User: The target is a GNAT family acetyltransferase from Azospirillaceae. Where does this 63-residue minibinder sit on it?

Target sequence: MMTPVTFTTPQQQTITLRPAADPGDVDRVVQLGNQIHQDHQEHPDVFHSRFTLFPQGLWLAEREDGRLLGYAVSHPLALNASVPLDVVLTGPLARDVLYIHDVATDPAARGLGLGERLLDRLIAVAKAEGIGQLALTALDGLAPYWARFGFVETDVPALRAKLASYGPGAAYMLRAL

Starting binder: MIEIDKEELEKLREKYPEEAEKFGTLSKTYRVLAKYFKELFPDSGLVLIRYDKKKKVFILSKA

Modelled complex:
Amino acid sequence: MMTPVTFTTPQQQTITLRPAADPGDVDRVVQLGNQIHQDHQEHPDVFHSRFTLFPQGLWLAEREDGRLLGYAVSHPLALNASVPLDVVLTGPLARDVLYIHDVATDPAARGLGLGERLLDRLIAVAKAEGIGQLALTALDGLAPYWARFGFVETDVPALRAKLASYGPGAAYMLRAL
Amino acid sequence: MIEIDKEELEKLREKYPEEAEKFGTLSKTYRVLAKYFKELFPDSGLVLIRYDKKKKVFILSKA
């Protein structure tokens, strides 16, 4: 659906950002995600369910030698809804926002701006889908990181107890497009 | 919110054999649980399924 985007590193390596094409791509994302997030392991069906529901929301960042360097996972969702980690989704998705489940990069790929580049792909997905906002739940005090990319902490009274259950520093954040 | 233990899950697998036999990336367990939840709550929309290792149950809820 979305056209792949490429760029060249200072070391003359080509990196391609593209949507996942099949379940094998999802398996590669699961493997990298659990390697990066060792304290927040997720069942493979968490990723596969999101790919099944919204395949155009799952993106890979690959180096030309085949190494996966990063990924993004997103799907539509109702406004003012937050989904915990390690939860499998089934059934239809409301389309109020494009909800970002994860954006992750291999530490070996630091300094390439992959997080921002992956976010740019998700912005393009939201626009192609006619969705005017991005949403996410920032965990572990990461709201300042996302604020640099235009996300704004948004107090939703109905989410307060749910966010508190995620641990200190959890925040629901929105970005208008 | 509905909690389903292992014994209940096995009974549900027998009740929904088509879901238990479907091919795909989503595991047979989650397909069976989703079918069960939708029959109980047909207007639920998005269904959330997680496993609680401490209680040894699946927890089903709507978003």

Advisor: The site combines a helical patch, including target D45, H48, S49 and T52, with a largely nonpolar loop around target V87 to L93. The binder's third helix lies across both, while its second strand makes backbone hydrogen bonds to target V88 and T90. Every structure and effect described here is computed by a predictive model, and none is measured.

User: What does L26→R/R31→Y do?

Advisor: Both positions are in the third helix, where L26 rests against target D45 and S49, and R31 has no stable contact. The variant scores far below the start. It cannot be placed reliably, so contacts cannot show which mutation is responsible.

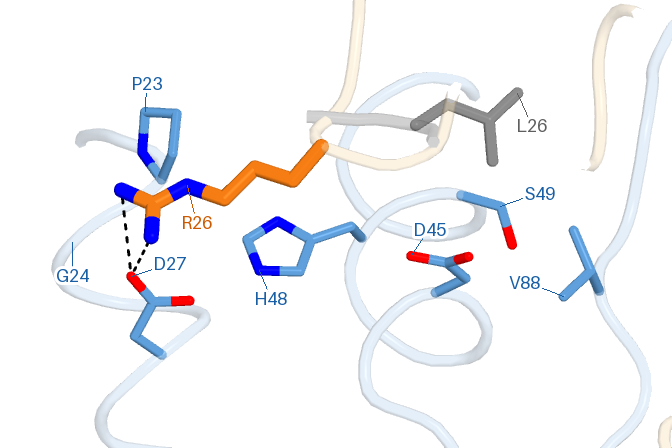
L26→R near target D45, H48 and S49, with the old side chain gray, the new one orange and target residues blue. In every panel, a dashed line is a polar contact in that particular model; the description keeps to bonds found in a majority of the models.

User: And L26→R/R50→K?

Advisor: This pairs the same leucine replacement with a change in the second strand, where R50 touches target V87. Binding is again predicted to be much weaker, with no dependable pose. Suspicion falls on the shared arginine, though it is not isolated.

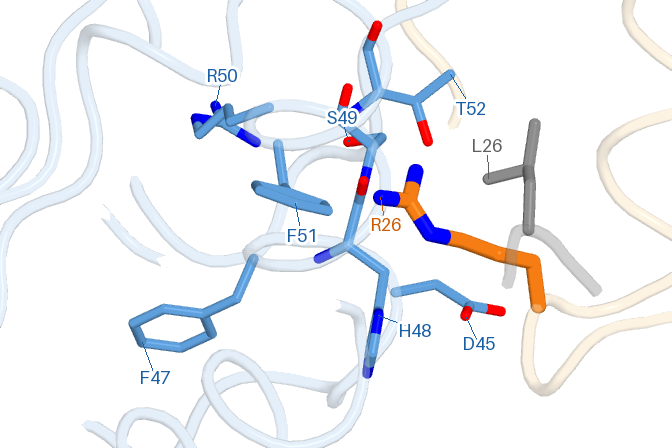
L26→R overlaid on the earlier pose, near target D45, H48 and S49.

User: How about S27→M/R50→K?

Advisor: Binder S27 hydrogen-bonds to target D45 from the third helix, and R50 meets target V87. The pair is predicted to be roughly neutral and is not kept. M27 reaches target S49, T52 and T90, and K50 lies against target D86. Binder Y30 gains a hydrogen bond to target D45 while binder T25 loses one to target T52, so gains and losses may cancel.

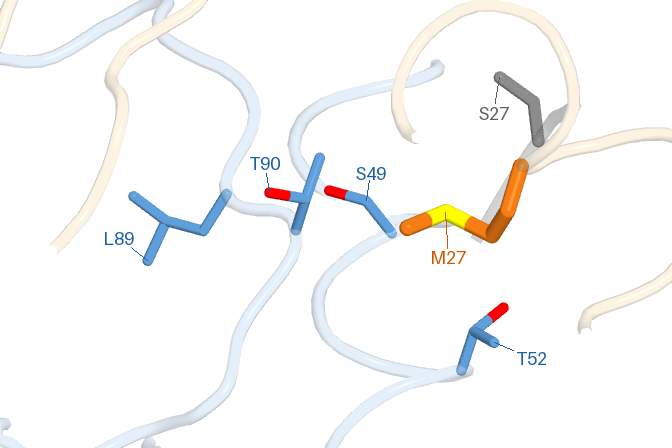
S27→M near target S49, T52 and T90, with the old binder overlaid on the new pose.

User: What happens with L26→R/L48→Q/A63→L?

Advisor: Besides L26 on the helical patch, this replaces strand residue L48, which touches target V87 and L89, and terminal A63, which has no steady partner. It is predicted to bind far worse, and its placement is uncertain. Making two interface leucines polar plausibly costs too much packing.

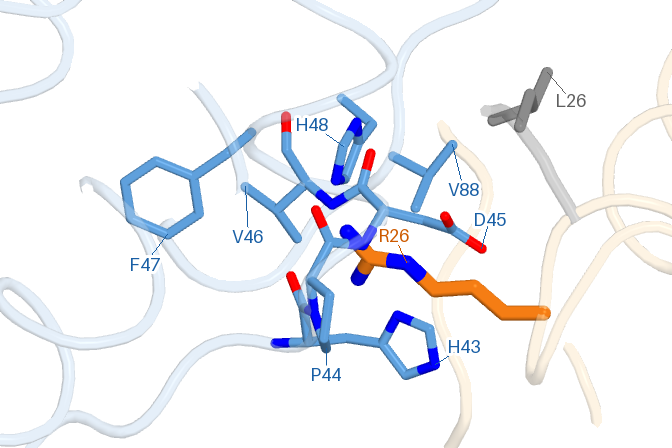
L26→R overlaid on the earlier pose, near target D45, H48 and V88.

User: And R31→Y/R50→K?

Advisor: Binder R31 has no lasting contact, and R50 leans on target V87. This variant scores above the start and becomes the working design. Y31 only grazes target T52, and K50 stays on target V87. Elsewhere, binder Y30 and K38 gain hydrogen bonds to target D45 and the G91 backbone, respectively, while binder S27 and V47 lose theirs. The benefit may therefore come from a shift in seating. It also points to L26→R as the liability in the first two variants.

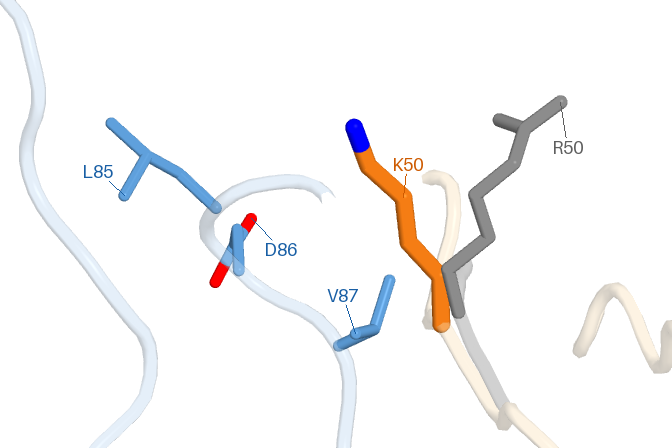
R50→K beside target L85, D86 and V87.

User: What about V47→N/I49→Y?

Advisor: In the binder's strand, V47 brushes target V88 through G91, and I49 pairs its backbone with target V88. The mutations are predicted to be strongly deleterious, leaving no trustworthy pose. Valine and isoleucine favor strand geometry, so replacing them might disturb that pairing or the binder's fold.

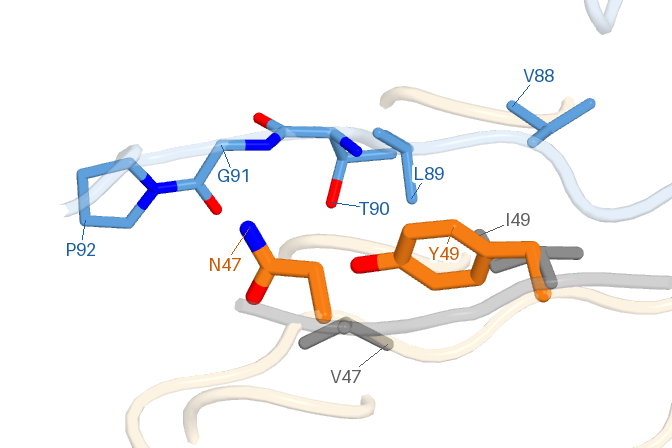
V47→N/I49→Y overlaid on the earlier pose, along target V88 to P92.

User: How does K22→G/L26→S/L48→Q fare?

Advisor: K22, in the second helix, has no regular partner; L26 touches target D45 and S49, and L48 touches target V87. The variant scores far below the working design and has no clear placement. Lost leucine packing could be responsible, and glycine may also loosen the helix.

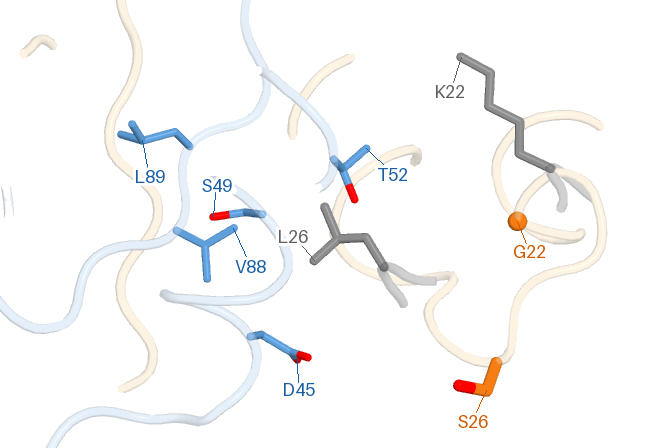
K22→G/L26→S overlaid on the earlier pose, near target D45, S49 and T52.

User: And L26→S/L48→Q/A63→L?

Advisor: The same leucines change, along with A63, whose backbone now hydrogen-bonds to target K162. This is predicted to weaken binding greatly, again without a reliable pose. Since binder K22 is intact, the shared polar replacements look like the common cause.

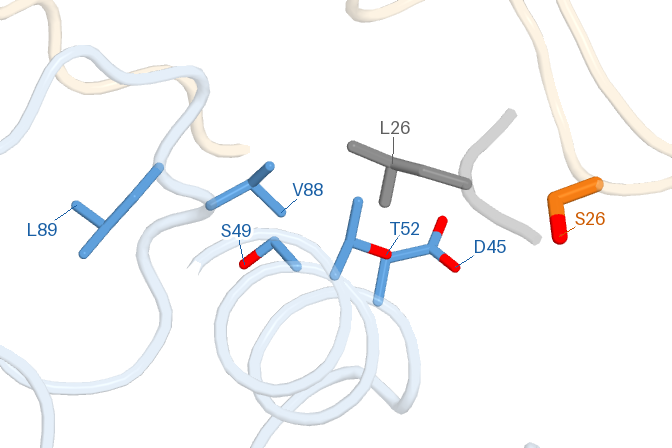
L26→S overlaid on the earlier pose, near target D45, S49 and T52.

User: What comes of A34→I/K38→N/A63→K?

Advisor: From the third helix, A34 sits against target T90 and K38 bonds to the target G91 backbone; A63 bonds to target K162. Predicted binding is much worse, and the arrangement is unresolved. Isoleucine may crowd the target loop, or asparagine may be too short to reach it.

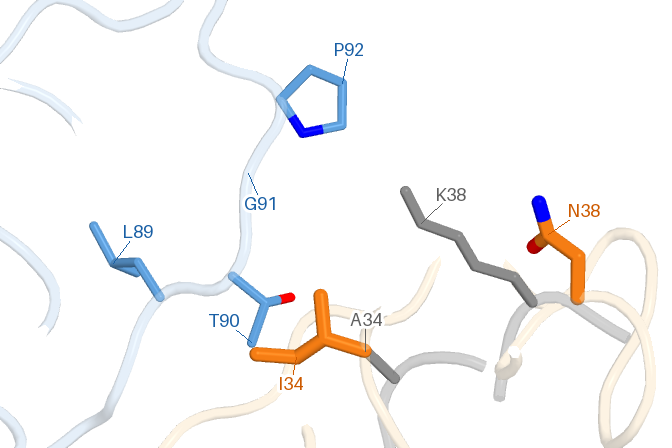
A34→I/K38→N overlaid on the earlier pose, beside target T90 and G91.

User: What about S27→A/L46→V?

Advisor: Binder S27 now only skims target D45, while loop residue L46 nestles against target L89, G91 and L93. The pair scores far below the working design. A27 still skims target D45, and V46 keeps target L89 and L93 but loses G91. Valine's shorter reach may matter, though such modest contact changes hardly explain the size of the drop.

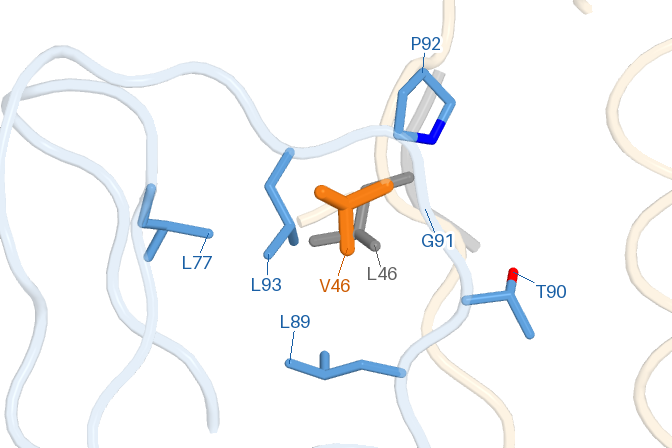
L46→V among target L89, G91 and L93.

User: And A34→G/L48→Q?

Advisor: Binder A34 contacts target T90, and L48 contacts target V87. The combination is predicted to be highly deleterious. G34 scarcely reaches target T90, Q48 remains on target V87, and the hydrogen bonds to target G91 and K162 disappear. Removing a methyl group and setting an amide against valine probably loosens the fit along the loop.

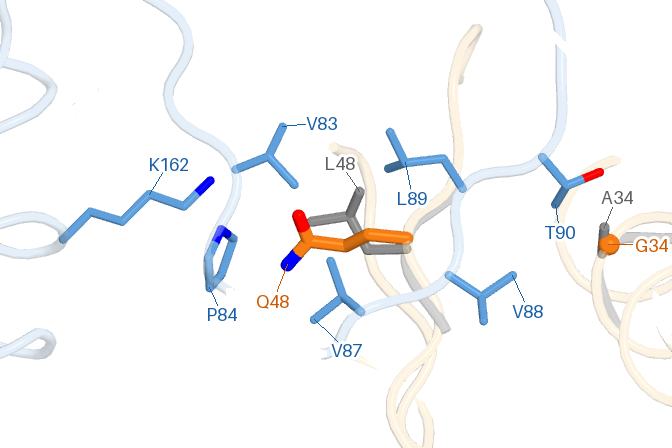
A34→G/L48→Q near target V87 and T90.

User: What does L26→R/S27→M/Y36→L do?

Advisor: Within the third helix, L26 lies on target D45 and S49, S27 grazes target D45, and Y36 has no consistent contact. The set is predicted to strengthen binding and joins the working design. R26 forms a salt bridge with target D45 and touches target H48, while M27 spreads over target D45, H48, S49 and T52. Binder Y31 gains a hydrogen bond to the target T90 backbone, and K50 a salt bridge to target D86.

Arginine at position 26 thus seems to depend on context. Methionine may supply the nonpolar packing that leucine provided, letting arginine pair with the acid, although no mutation can take sole credit.

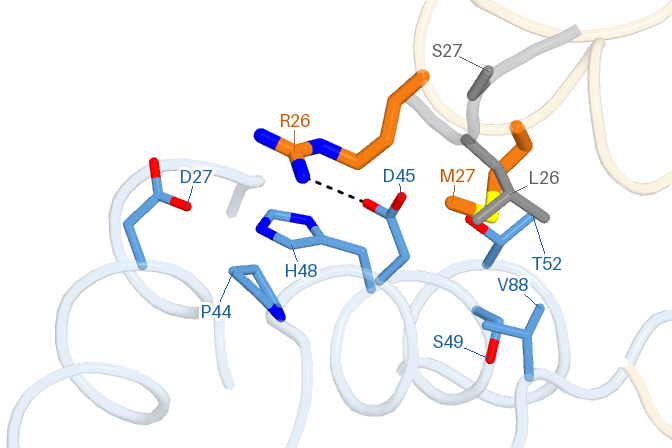
L26→R/S27→M against target D45, H48, S49 and T52.

User: How about R26→F/Y30→I/V47→A?

Advisor: Binder R26 and Y30 both bond to target D45, Y30 also touches target V88, and V47 lightly meets the target loop. The variant is predicted to bind far worse, with no credible pose. Neither phenylalanine nor isoleucine offers a side-chain hydrogen bond, which may leave the aspartate unsatisfied.

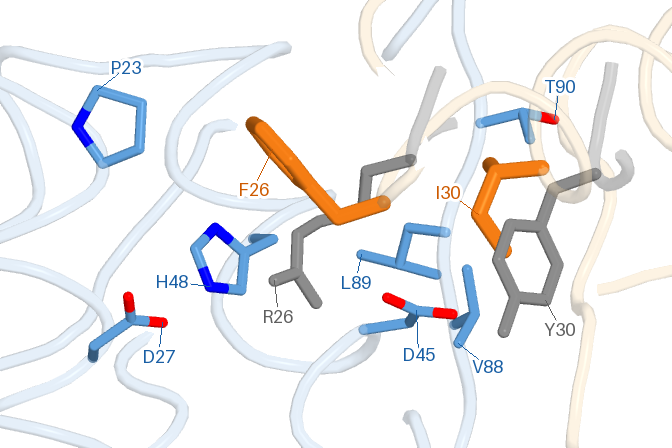
R26→F/Y30→I near target D45, H48 and V88.

User: And R26→A/K38→R?

Advisor: Binder R26 pairs with target D45, and K38 with the target G91 backbone. This scores far below the working design and cannot be positioned with confidence. Losing the salt bridge seems the likelier cause, since arginine at position 38 preserves the charge.

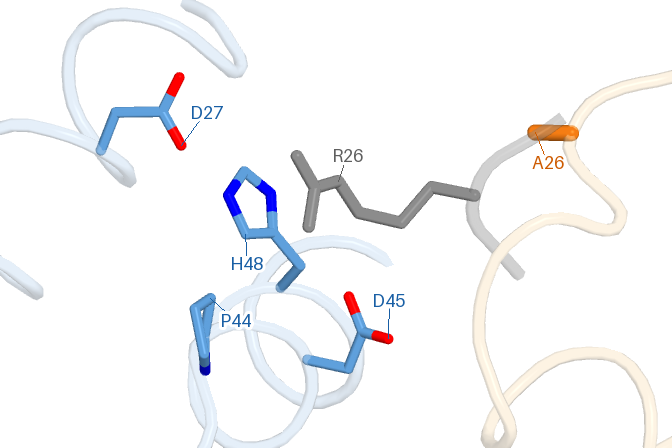
R26→A overlaid on the earlier pose, near target D45 and H48.

User: What happens with Y30→R/L46→A/I49→L?

Advisor: Binder Y30 spans target D45 and V88, L46 covers target L89, G91 and L93, and I49 pairs with the target V88 backbone. The changes are predicted to weaken binding sharply. No reliable pose emerges, perhaps because several supports for the target loop change together.

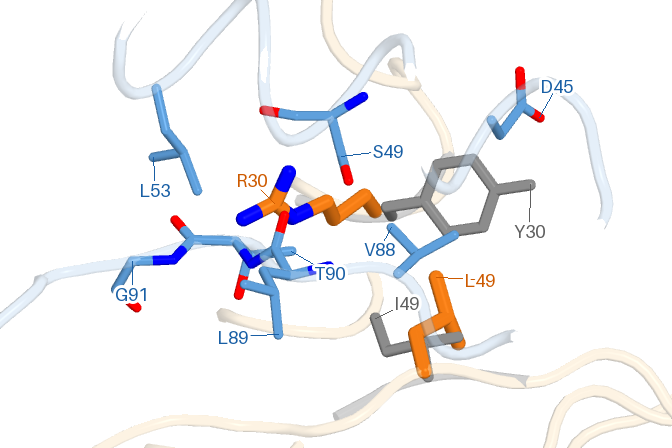
Y30→R/I49→L overlaid on the earlier pose, near target D45 and V88.

User: What about T29→K/A63→L?

Advisor: T29, in the third helix, has no steady contact, and A63 bonds through its backbone to target K162. The pair is predicted to be beneficial and is carried forward. K29 adds a salt bridge to target D45, and L63 settles against target A81, while binder K50 loses its salt bridge to target D86. The added charge pairing, the terminal packing or both could account for the gain.

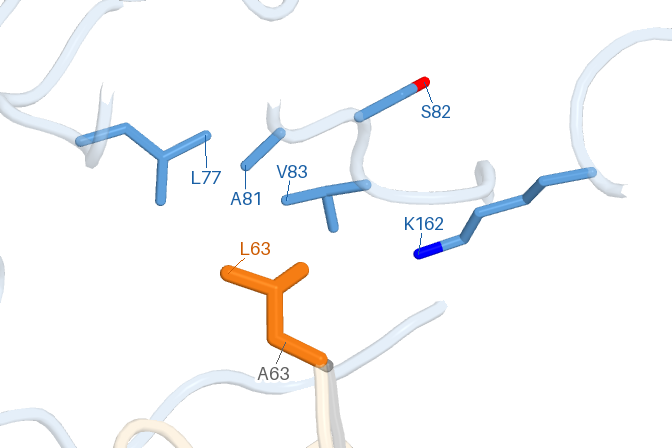
A63→L near target A81, V83 and K162.

User: And E21→K/K38→R?

Advisor: E21, in the second helix, has no persistent partner, while K38 bonds to the target G91 backbone. The predicted effect is about neutral, so the working design stands. K21 likewise finds no partner, and R38 keeps the hydrogen bond. Either long basic side chain seems to serve, which further implicates alanine in R26→A/K38→R.

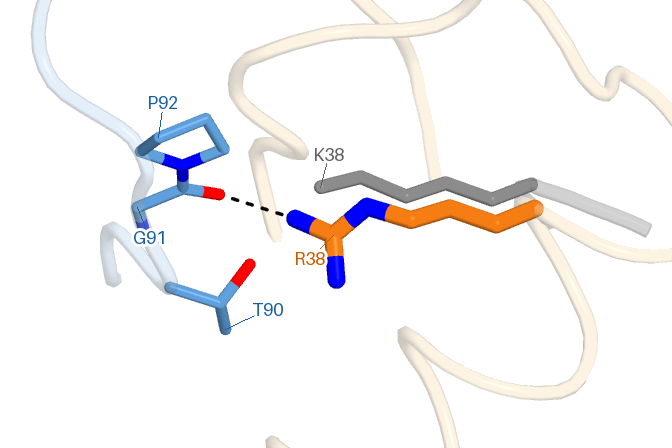
K38→R beside target T90, G91 and P92.

User: How does R26→Y/L46→I/L48→W fare?

Advisor: Binder R26 engages target D45 and H48, L46 meets target L89, G91 and L93, and L48 rests on target V87. The variant scores far below the working design. Y26 only brushes target D45, I46 retains just target L93, and W48 stays on target V87. The lost salt bridge and thinner loop packing are likely contributors.

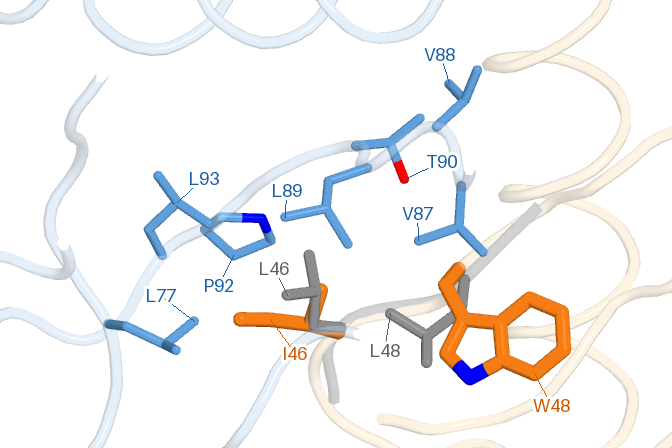
L46→I/L48→W near target V87, L89 and L93.

User: Which design comes out best overall?

Advisor: The one carrying L26→R/S27→M/T29→K/R31→Y/Y36→L/R50→K/A63→L. It is predicted to bind far better than the start, with a confidently modelled interface.

Final sequence: MIEIDKEELEKLREKYPEEAEKFGTRMKKYYVLAKLFKELFPDSGLVLIKYDKKKKVFILSKL

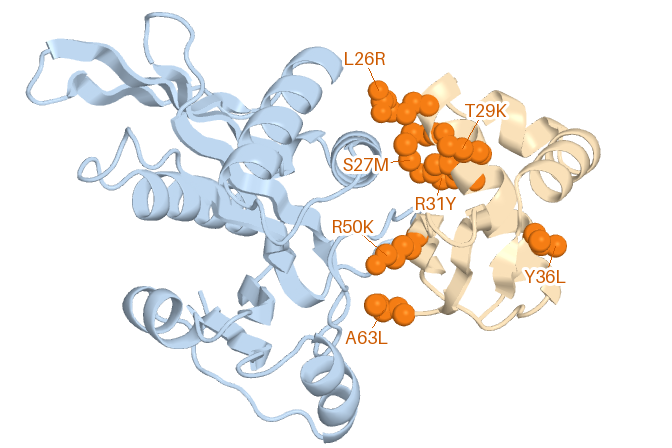
The whole final complex, with the target pale blue, the binder pale orange and side chains that differ from the start as orange spheres.

User: What does this target want from a binder?

Advisor: At the helical patch, the predictions favor positive charge and hydrogen bond donors around target D45, supplied by binder R26, K29 and Y30. Beside them, binder M27 provides flexible, nonpolar packing against target H48 and S49. Arginine at position 26 appears in improved designs only alongside M27 and L36, so those are best kept together.

Along the target loop, they favor binder L46 against target L89, G91 and L93, binder L48 against target V87, and a strand whose I49 pairs with the target V88 backbone. Target T90 is met by the binder's small A34 and aromatic Y31, and the target G91 backbone by lysine or arginine at binder position 38. At the edge, binder K50 touches target D86, and L63 touches target A81.

The predictions disfavor variants that strip polar partners from target D45, put polar residues at binder positions 47 or 48, replace binder L46 with shorter or beta-branched side chains, or change the size of binder A34. Because every variant combines mutations, these preferences for individual positions remain inferences.